The starting design is a 65-residue minibinder that lays two helices against a largely looped surface of its target, an N-acetyltransferase domain-containing protein from Gammaproteobacteria.

Target: MKMQIRNIENRDNQRVSELIRSVLTEYGANRPGFAWQDPELDRMSAAYDHSDRVYKVIESESDVVGAGGFGPFLCAKYPYCCELQKMYLLPEARGKGWGRALIEQLQREAKDLGYTHMYLESLSTMEEALRLYVKQGFKRLSDPLGDSGHTACDEWLLIAL

Starting design: QKKPSISEEERKEILEAFREAQERYRKHPKEQAKENYPRQLKRFLKFYGRFFSKEEIEDMKRYFQ

Computed backbone of the complex, before any changes:
């Protein structure tokens, strides 16, 4: 099989860090206020080693070319909300339906964990990602739902699971 | 990080959101959700619990039982 989606493992940590920073650099988000500064980027497998969160990789021909996950999100309006987190695909992985497949699997697993909503923050410059989220049924919000710590994001989206 | 204040209308909407989640679980129980609900409730109550009565908080916890 050419592509598979699997849970992150310890062996993926360096490649995932490189992947995330590469995509952030591509969009000019290699600066303060973005995920670039998150301390967990070098220890992603450990950061998601909890029963309330999931992080996955897209593997193609033994290479990790995409990644994304979810974790709990604290907000008043939806007590059982999660946040789609660190969802990035390398250019060679785009346009193949793999981002959609990853989001769909994450949504199924979040629903199974009892989350009623999935929230995300993004950049208006990440046009392909935004189109994908809207096609998946995410609705744009005029304001953030809570405090994610990523003050540079300017797009906020939400879906009922 | 500032703790938000909530209006009485928002408070009632939150209580309804809890009832909806409990009903969803009751209709389609998932074993994985049993551990996650108390964890997320604990996080929620740490930040917002001051806005709810003891009776309301006990109702939120009922789905553990």

From the binder's first helix, Ile14, Ala17, Phe18 and Ala21 cover the target's Ala76, Pro79 and Tyr80. The second helix runs from the target's Leu113, past Asp52 and Tyr80, to Leu74. Between the helices, the binder's Lys30 forms a salt bridge with the target's Asp112. All structures and binding outcomes here are computed predictions, not assay results.

## Mutant 1

The takeaway for I6Y, A21K, R39P and Y48F is that predicted binding deteriorates sharply, leaving no reliable pose. In the starting design, Tyr48 hydrogen-bonds to the backbone of the target's Ala76, which phenylalanine's ring cannot do. Proline may also disrupt the second helix, and lysine may crowd the target's Tyr80 where alanine fits.

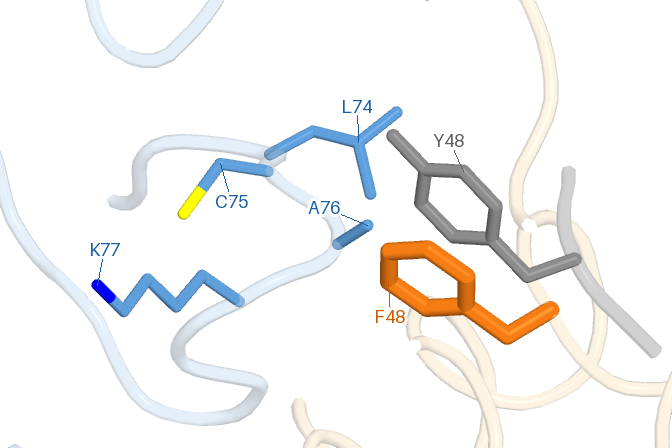
Y48F beside the target's Leu74 to Lys77, with the old side chain gray, the new one orange and target residues blue. The close-ups each come from a single predicted structure, whose polar contacts are dashed; the discussion ignores those that don't recur across predictions.

## Mutant 2

Computed against the starting design, I6L, R11K and E16Q are positive for binding. Leu6 grazes the target's Ala76 just as isoleucine did, and positions 11 and 16 make no lasting target contact before or after, so these contacts do not explain the gain. All three mutations pass into the working design.

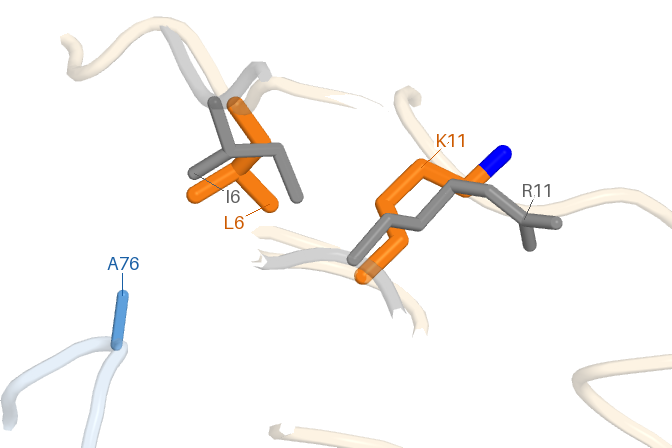
I6L and R11K, shown with the target's Ala76.

## Mutant 3

In summary, F18M, F44I, F47V and Y48H are a large predicted setback. The four original aromatic rings together cover the target's Leu74 to Ala76, Pro79 and Tyr80. Smaller or more flexible replacements probably leave this patch poorly filled, and the mutant finds no dependable placement.

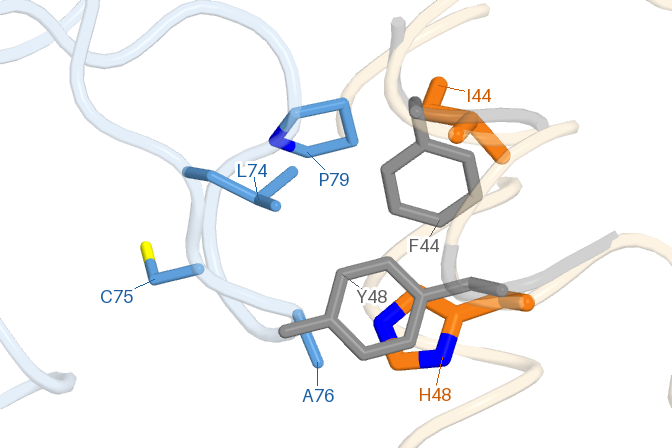
Y48H and F44I near the target's Leu74, Cys75, Ala76 and Pro79.

## Mutant 4

With N36R, F47L and F64I, the modelled complex weakens greatly and its geometry becomes uncertain. In the working design, Asn36 rests on the target's Asp52 and hydrogen-bonds to the Leu113 backbone, a spacing arginine may overshoot. The other mutations remove rings that lie against the target's Leu74 and Tyr80.

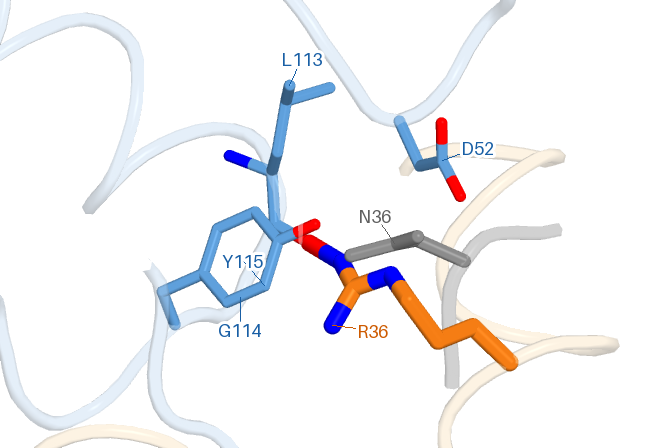
N36R among the target's Asp52, Leu113, Gly114 and Tyr115.

## Mutant 5

If the binder takes K12E, P38R, Q40R and F47R, predicted binding drops steeply, with no trustworthy pose. Gln40 hydrogen-bonds to the target's Asp52 while lying against Tyr80 and Tyr115, where arginine may be too long. Position 47 also brings a positive charge toward the target's Leu74, whereas Lys12 and Pro38 have no stable target contacts to lose.

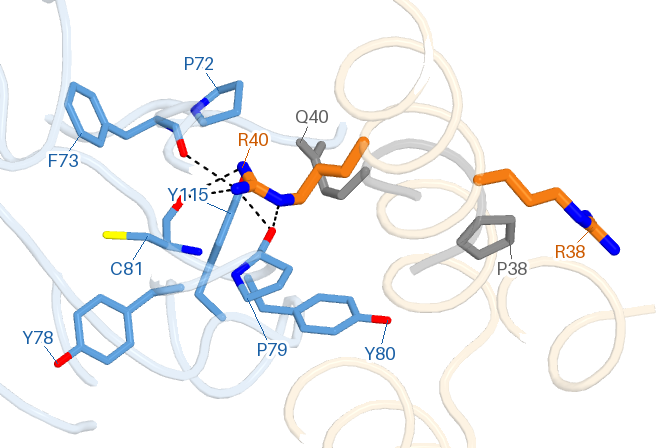
Q40R and P38R with the target's Pro72, Pro79, Tyr80 and Tyr115.

## Mutant 6

For Q1L, L6F, F18L and F47M, the takeaway is much poorer predicted binding and an unresolved pose. Positions 1 and 6 are peripheral, but Phe18 sits on the target's Pro79 and Tyr80, and Phe47 on Leu74. Proline and tyrosine pair well with a flat aromatic face, so leucine at 18 is a plausible cause.

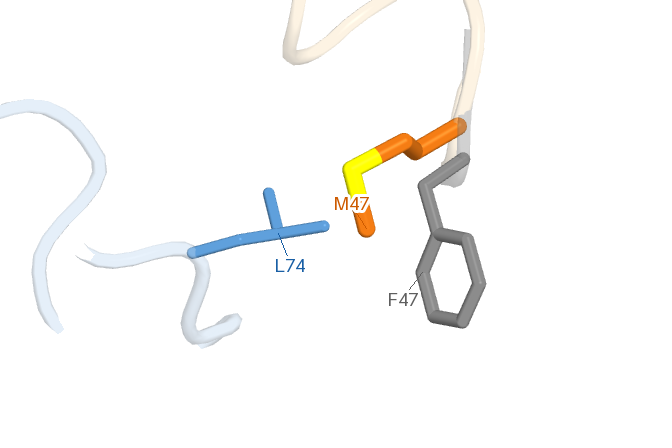
F47M next to the target's Leu74.

## Mutant 7

Computed against the working design, I14F, R24V, Y37T and F47M are strongly negative for binding. Arg24 hydrogen-bonds to the backbone of the target's Tyr115 and Leu161, and Tyr37 to that of Gly114. Valine cannot make such side-chain bonds and threonine probably falls short, though no clear pose emerges to confirm this.

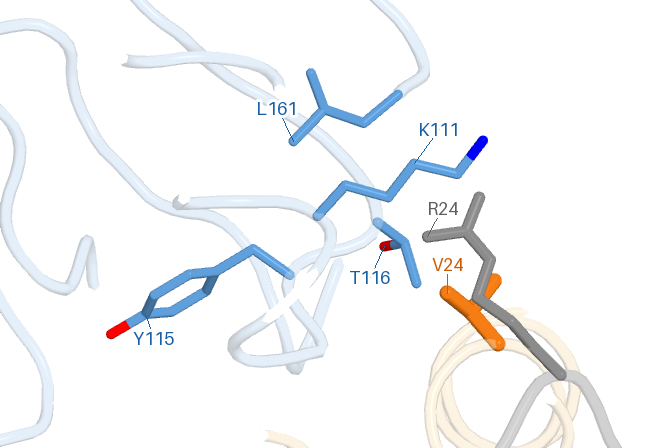
R24V facing the target's Lys111, Tyr115, Thr116 and Leu161.

## Mutant 8

The summary for R24K, K30H, Y37L and L41F is a severe predicted setback, without a settled pose. Lysine retains the charge of Arg24 but lacks its forked hydrogen-bonding head. Leucine gives up the ring that Tyr37 lays on the target's Tyr80 and Gly114, and a mostly neutral histidine at 30 is a poor partner for the target's Asp112.

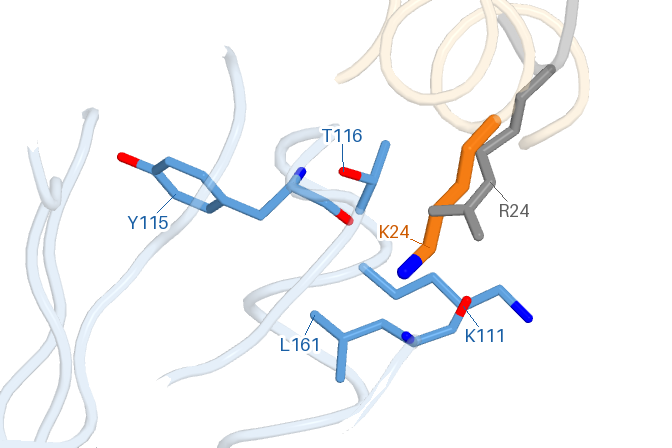
R24K with the target's Lys111, Tyr115, Thr116 and Leu161.

## Mutant 9

Owing to I14L, Q40R, R43M and F47L, the predicted complex weakens drastically and loses its defined arrangement. Arg43 touches the target's Pro72 but sits near the like-charged Arg53, so methionine could relieve a repulsion. Any benefit is outweighed, perhaps by the extra bulk at 40 or the altered fit against the target's Ala76 and Leu74.

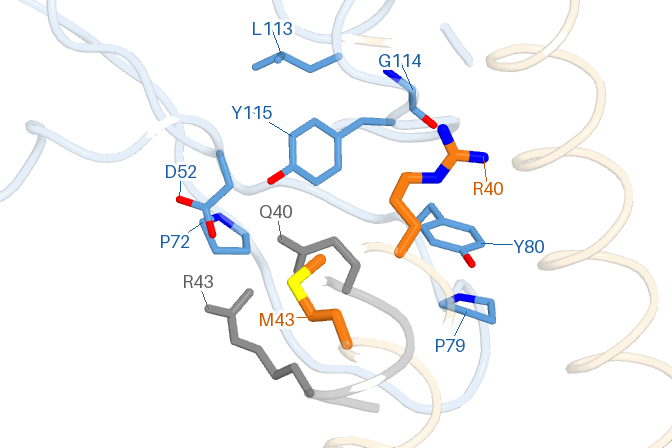
Q40R and R43M near the target's Asp52, Pro72, Tyr80 and Tyr115.

## Mutant 10

If I14V, N36L, Y37F and Q40V are made, expected binding falls a long way and no convincing pose remains. Three of these strip polar groups from residues that hydrogen-bond to the target's Leu113, Gly114 and Asp52. This stretch seems to need polar partners as well as nonpolar cover.

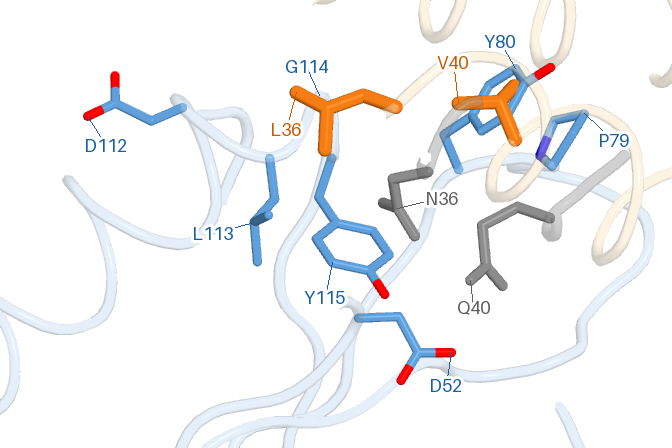
Q40V and N36L beside the target's Asp52, Tyr80, Leu113 and Tyr115.

## Mutant 11

The takeaway for P29S, Y37F, R43Y and S53T is a steep decline in predicted binding, with the placement in doubt. Phenylalanine keeps the ring at 37 but drops the hydroxyl available to the target's Gly114 backbone, while tyrosine at 43 may fit poorly against the target's Pro72. Pro29 and Ser53 lie off the interface, though losing proline could loosen the binder's loop.

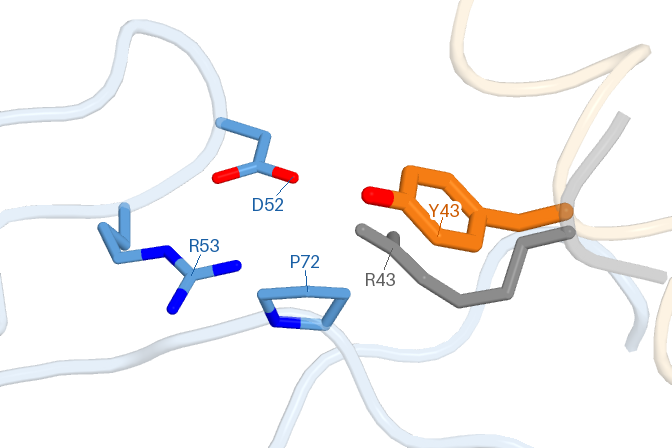
R43Y by the target's Asp52, Arg53 and Pro72.

## Mutant 12

Computed against the working design, R24I, Q32L, E35N and Y37F are heavily negative for binding and yield no credible pose. Leucine at 32 might suit the target's Leu113, and Glu35 only brushes the target's Ser51. The likelier cost is the loss of hydrogen bonds from Arg24 and Tyr37 to the target's backbone.

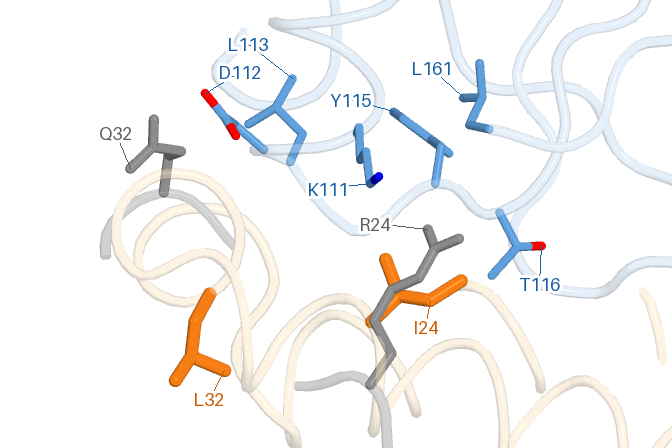
R24I and Q32L with the target's Leu113, Tyr115, Thr116 and Leu161.

## Mutant 13

In summary, A33L, R43M and Y48M are a major predicted setback, with the binder's position left undetermined. Ala33 lies against the target's Leu113, where a larger side chain could push the helix away. Methionine at 48 also lacks the ring and hydroxyl that tyrosine offers the target's Leu74 to Ala76.

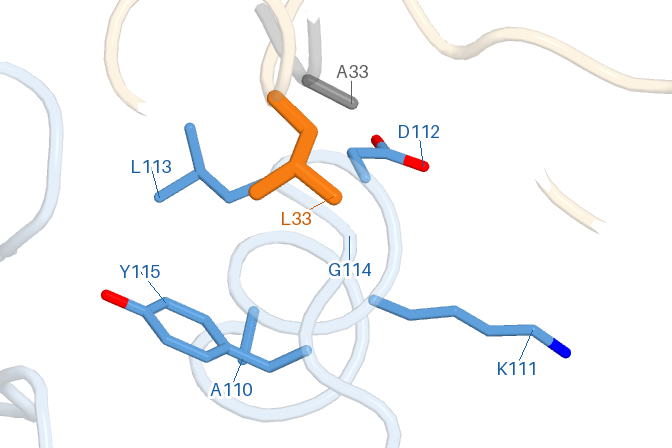
A33L against the target's Ala110 to Tyr115.

## Mutant 14

With I14V, Q32E, N36F and Y37K, the modelled complex becomes far weaker and poorly defined. Glutamate at 32 puts a negative charge near the target's Leu113 and its acidic neighbour Asp112. Phenylalanine removes the amide of Asn36, and lysine replaces the ring that covers the target's Tyr80. Any of these could contribute.

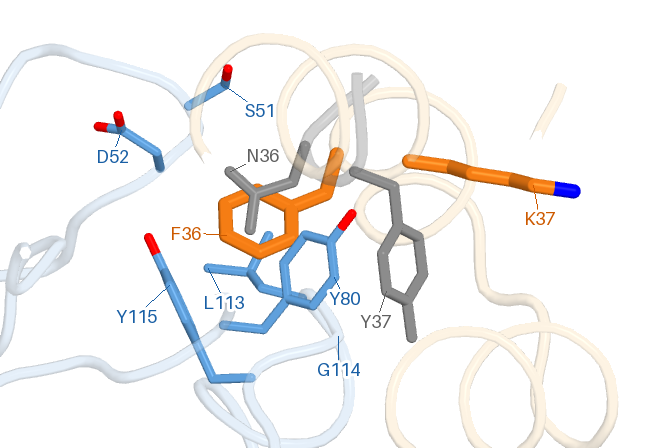
N36F and Y37K among the target's Asp52, Tyr80, Leu113 and Gly114.

## Mutant 15

If the binder carries A33R, N36Q and F64Y, predicted binding goes down sharply and no firm pose is found. All three enlarge side chains that already touch the target, 33 and 36 at Leu113 and 64 at Tyr80. Crowding is a reasonable inference, especially where arginine replaces alanine.

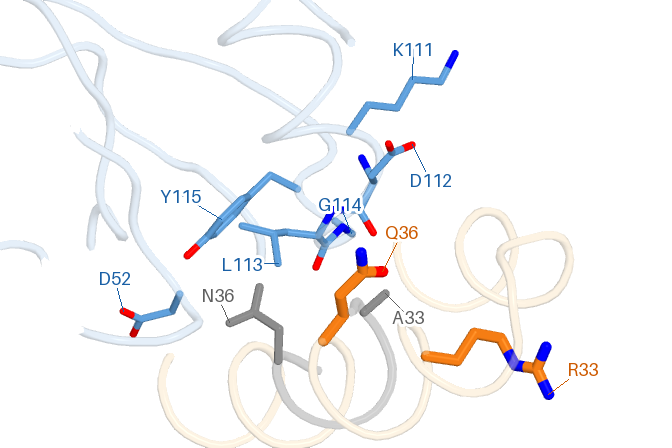
N36Q and A33R near the target's Asp52, Asp112 and Leu113.

## Mutant 16

For Q1Y, I14Y and R39Y, the takeaway is that predicted binding deteriorates badly, with no reliable fit. Ile14 meets the target's Ala76, where a tyrosine ring may lack room. Arg39 hydrogen-bonds to the target's Ser51 and lies on Asp52, and tyrosine gives up the positive charge that suits this acidic neighbourhood.

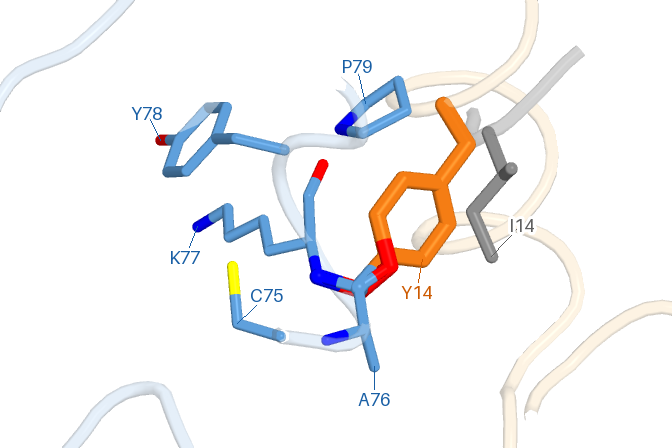
I14Y beside the target's Cys75 to Pro79.

## Mutant 17

Computed against the working design, Q32K, L41Q, F47E and F51L are strongly positive for binding. Where Leu41 only grazed the target's Tyr80, Gln41 both rests on it and hydrogen-bonds to it. Lys32 keeps the contact with the target's Leu113, and its charge may suit nearby Asp112. Glu47 still lies against the target's Leu74, so that contact needs no ring, and position 51 stays off the interface.

Elsewhere, Ala33 gains a backbone-to-backbone hydrogen bond with the target's Asp112, and Asn36 settles against Leu113. Tyr48 loses its bond to the target's Ala76, and Phe64 leaves Tyr80. No single mutation can be credited, and all four join the working design.

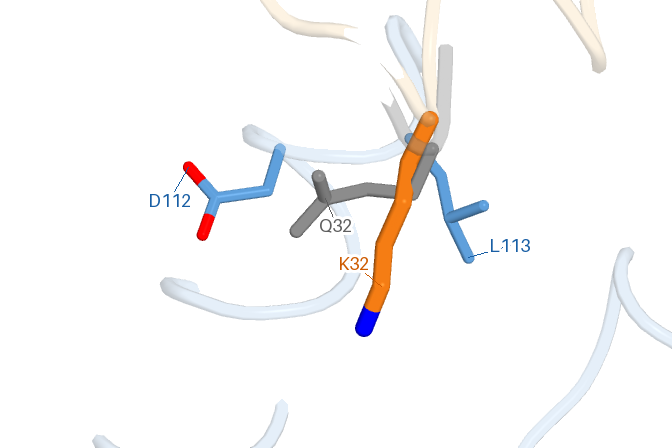
Q32K alongside the target's Asp112 and Leu113.

## Mutant 18

The summary for K12E, H28T and D59E is a large predicted setback, with no assured pose. None of the original residues touches the target consistently, so direct contacts do not explain the result. An effect on the binder's own shape or charge is possible.

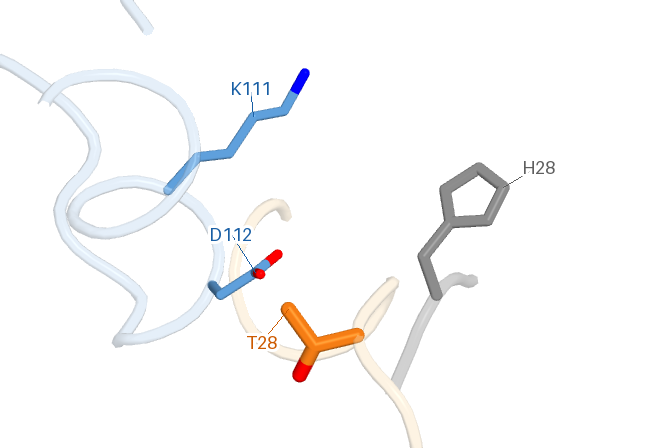
H28T near the target's Lys111 and Asp112.

## Mutant 19

Owing to K30S, R39L and R50H, the predicted complex weakens. Ser30 trades the salt bridge with the target's Asp112 for a hydrogen bond to its backbone. Leu39 still touches the target's Asp52 but loses the bond to Ser51, and position 50 remains out of contact. Tyr37 regains a bond to the target's Gly114, but the Ala33 and Gln41 hydrogen bonds and the packing of Asn36 on Leu113 disappear. Removing positive charge beside two target aspartates may underlie the decline.

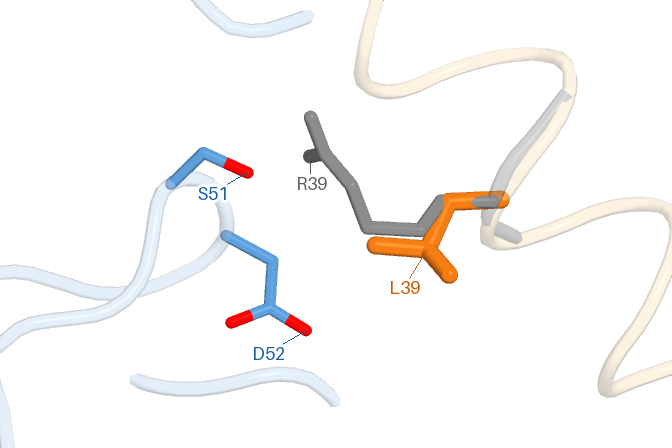
R39L next to the target's Ser51 and Asp52.

## The resulting design

The best design is mutant 17, which carries I6L, R11K, E16Q, Q32K, L41Q, F47E and F51L. It has a confidently modelled interface and is predicted to bind far better than the starting design.

Final design: QKKPSLSEEEKKEILQAFREAQERYRKHPKEKAKENYPRQQKRFLKEYGRLFSKEEIEDMKRYFQ

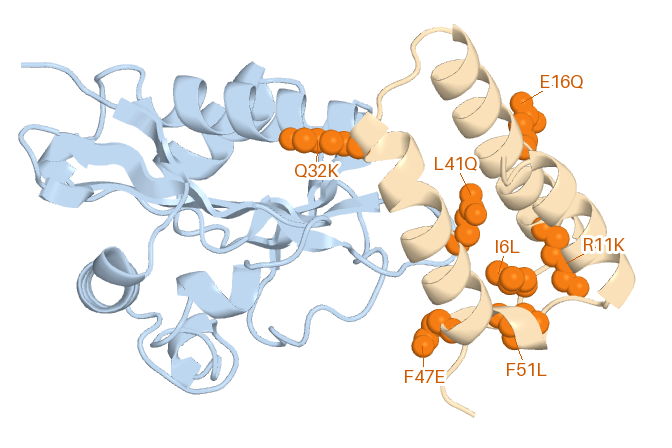
The final complex, with the target pale blue, the binder pale orange and side chains that differ from the start as orange spheres.

Because mutations always come in groups, the preferences at single positions are inferences. The predictions favor a close nonpolar fit over the target's Leu74 to Tyr80, with isoleucine at binder position 14, alanines at 17 and 21, and aromatic rings at 18, 37, 44 and 48. Glutamine at 41 adds a hydrogen bond to the target's Tyr80, and position 47 can be glutamate.

Around the target's Asp112 and Leu113, they favor lysines at 30 and 32, a small residue at 33 and asparagine at 36. Arg24 reaches the backbone of the target's Leu161, Arg39 serves Ser51 and Asp52, and Gln40 fits against Tyr80 and Tyr115. Arg43 covers the target's Pro72 despite the like charge nearby.

The changes to avoid, on these predictions, are added bulk at 14, 21, 33 or 36, the loss of rings at 18, 37, 44 or 48, and the removal of polar or positive groups that face the target's backbone and aspartates. Even residues away from the interface cannot be assumed free to change.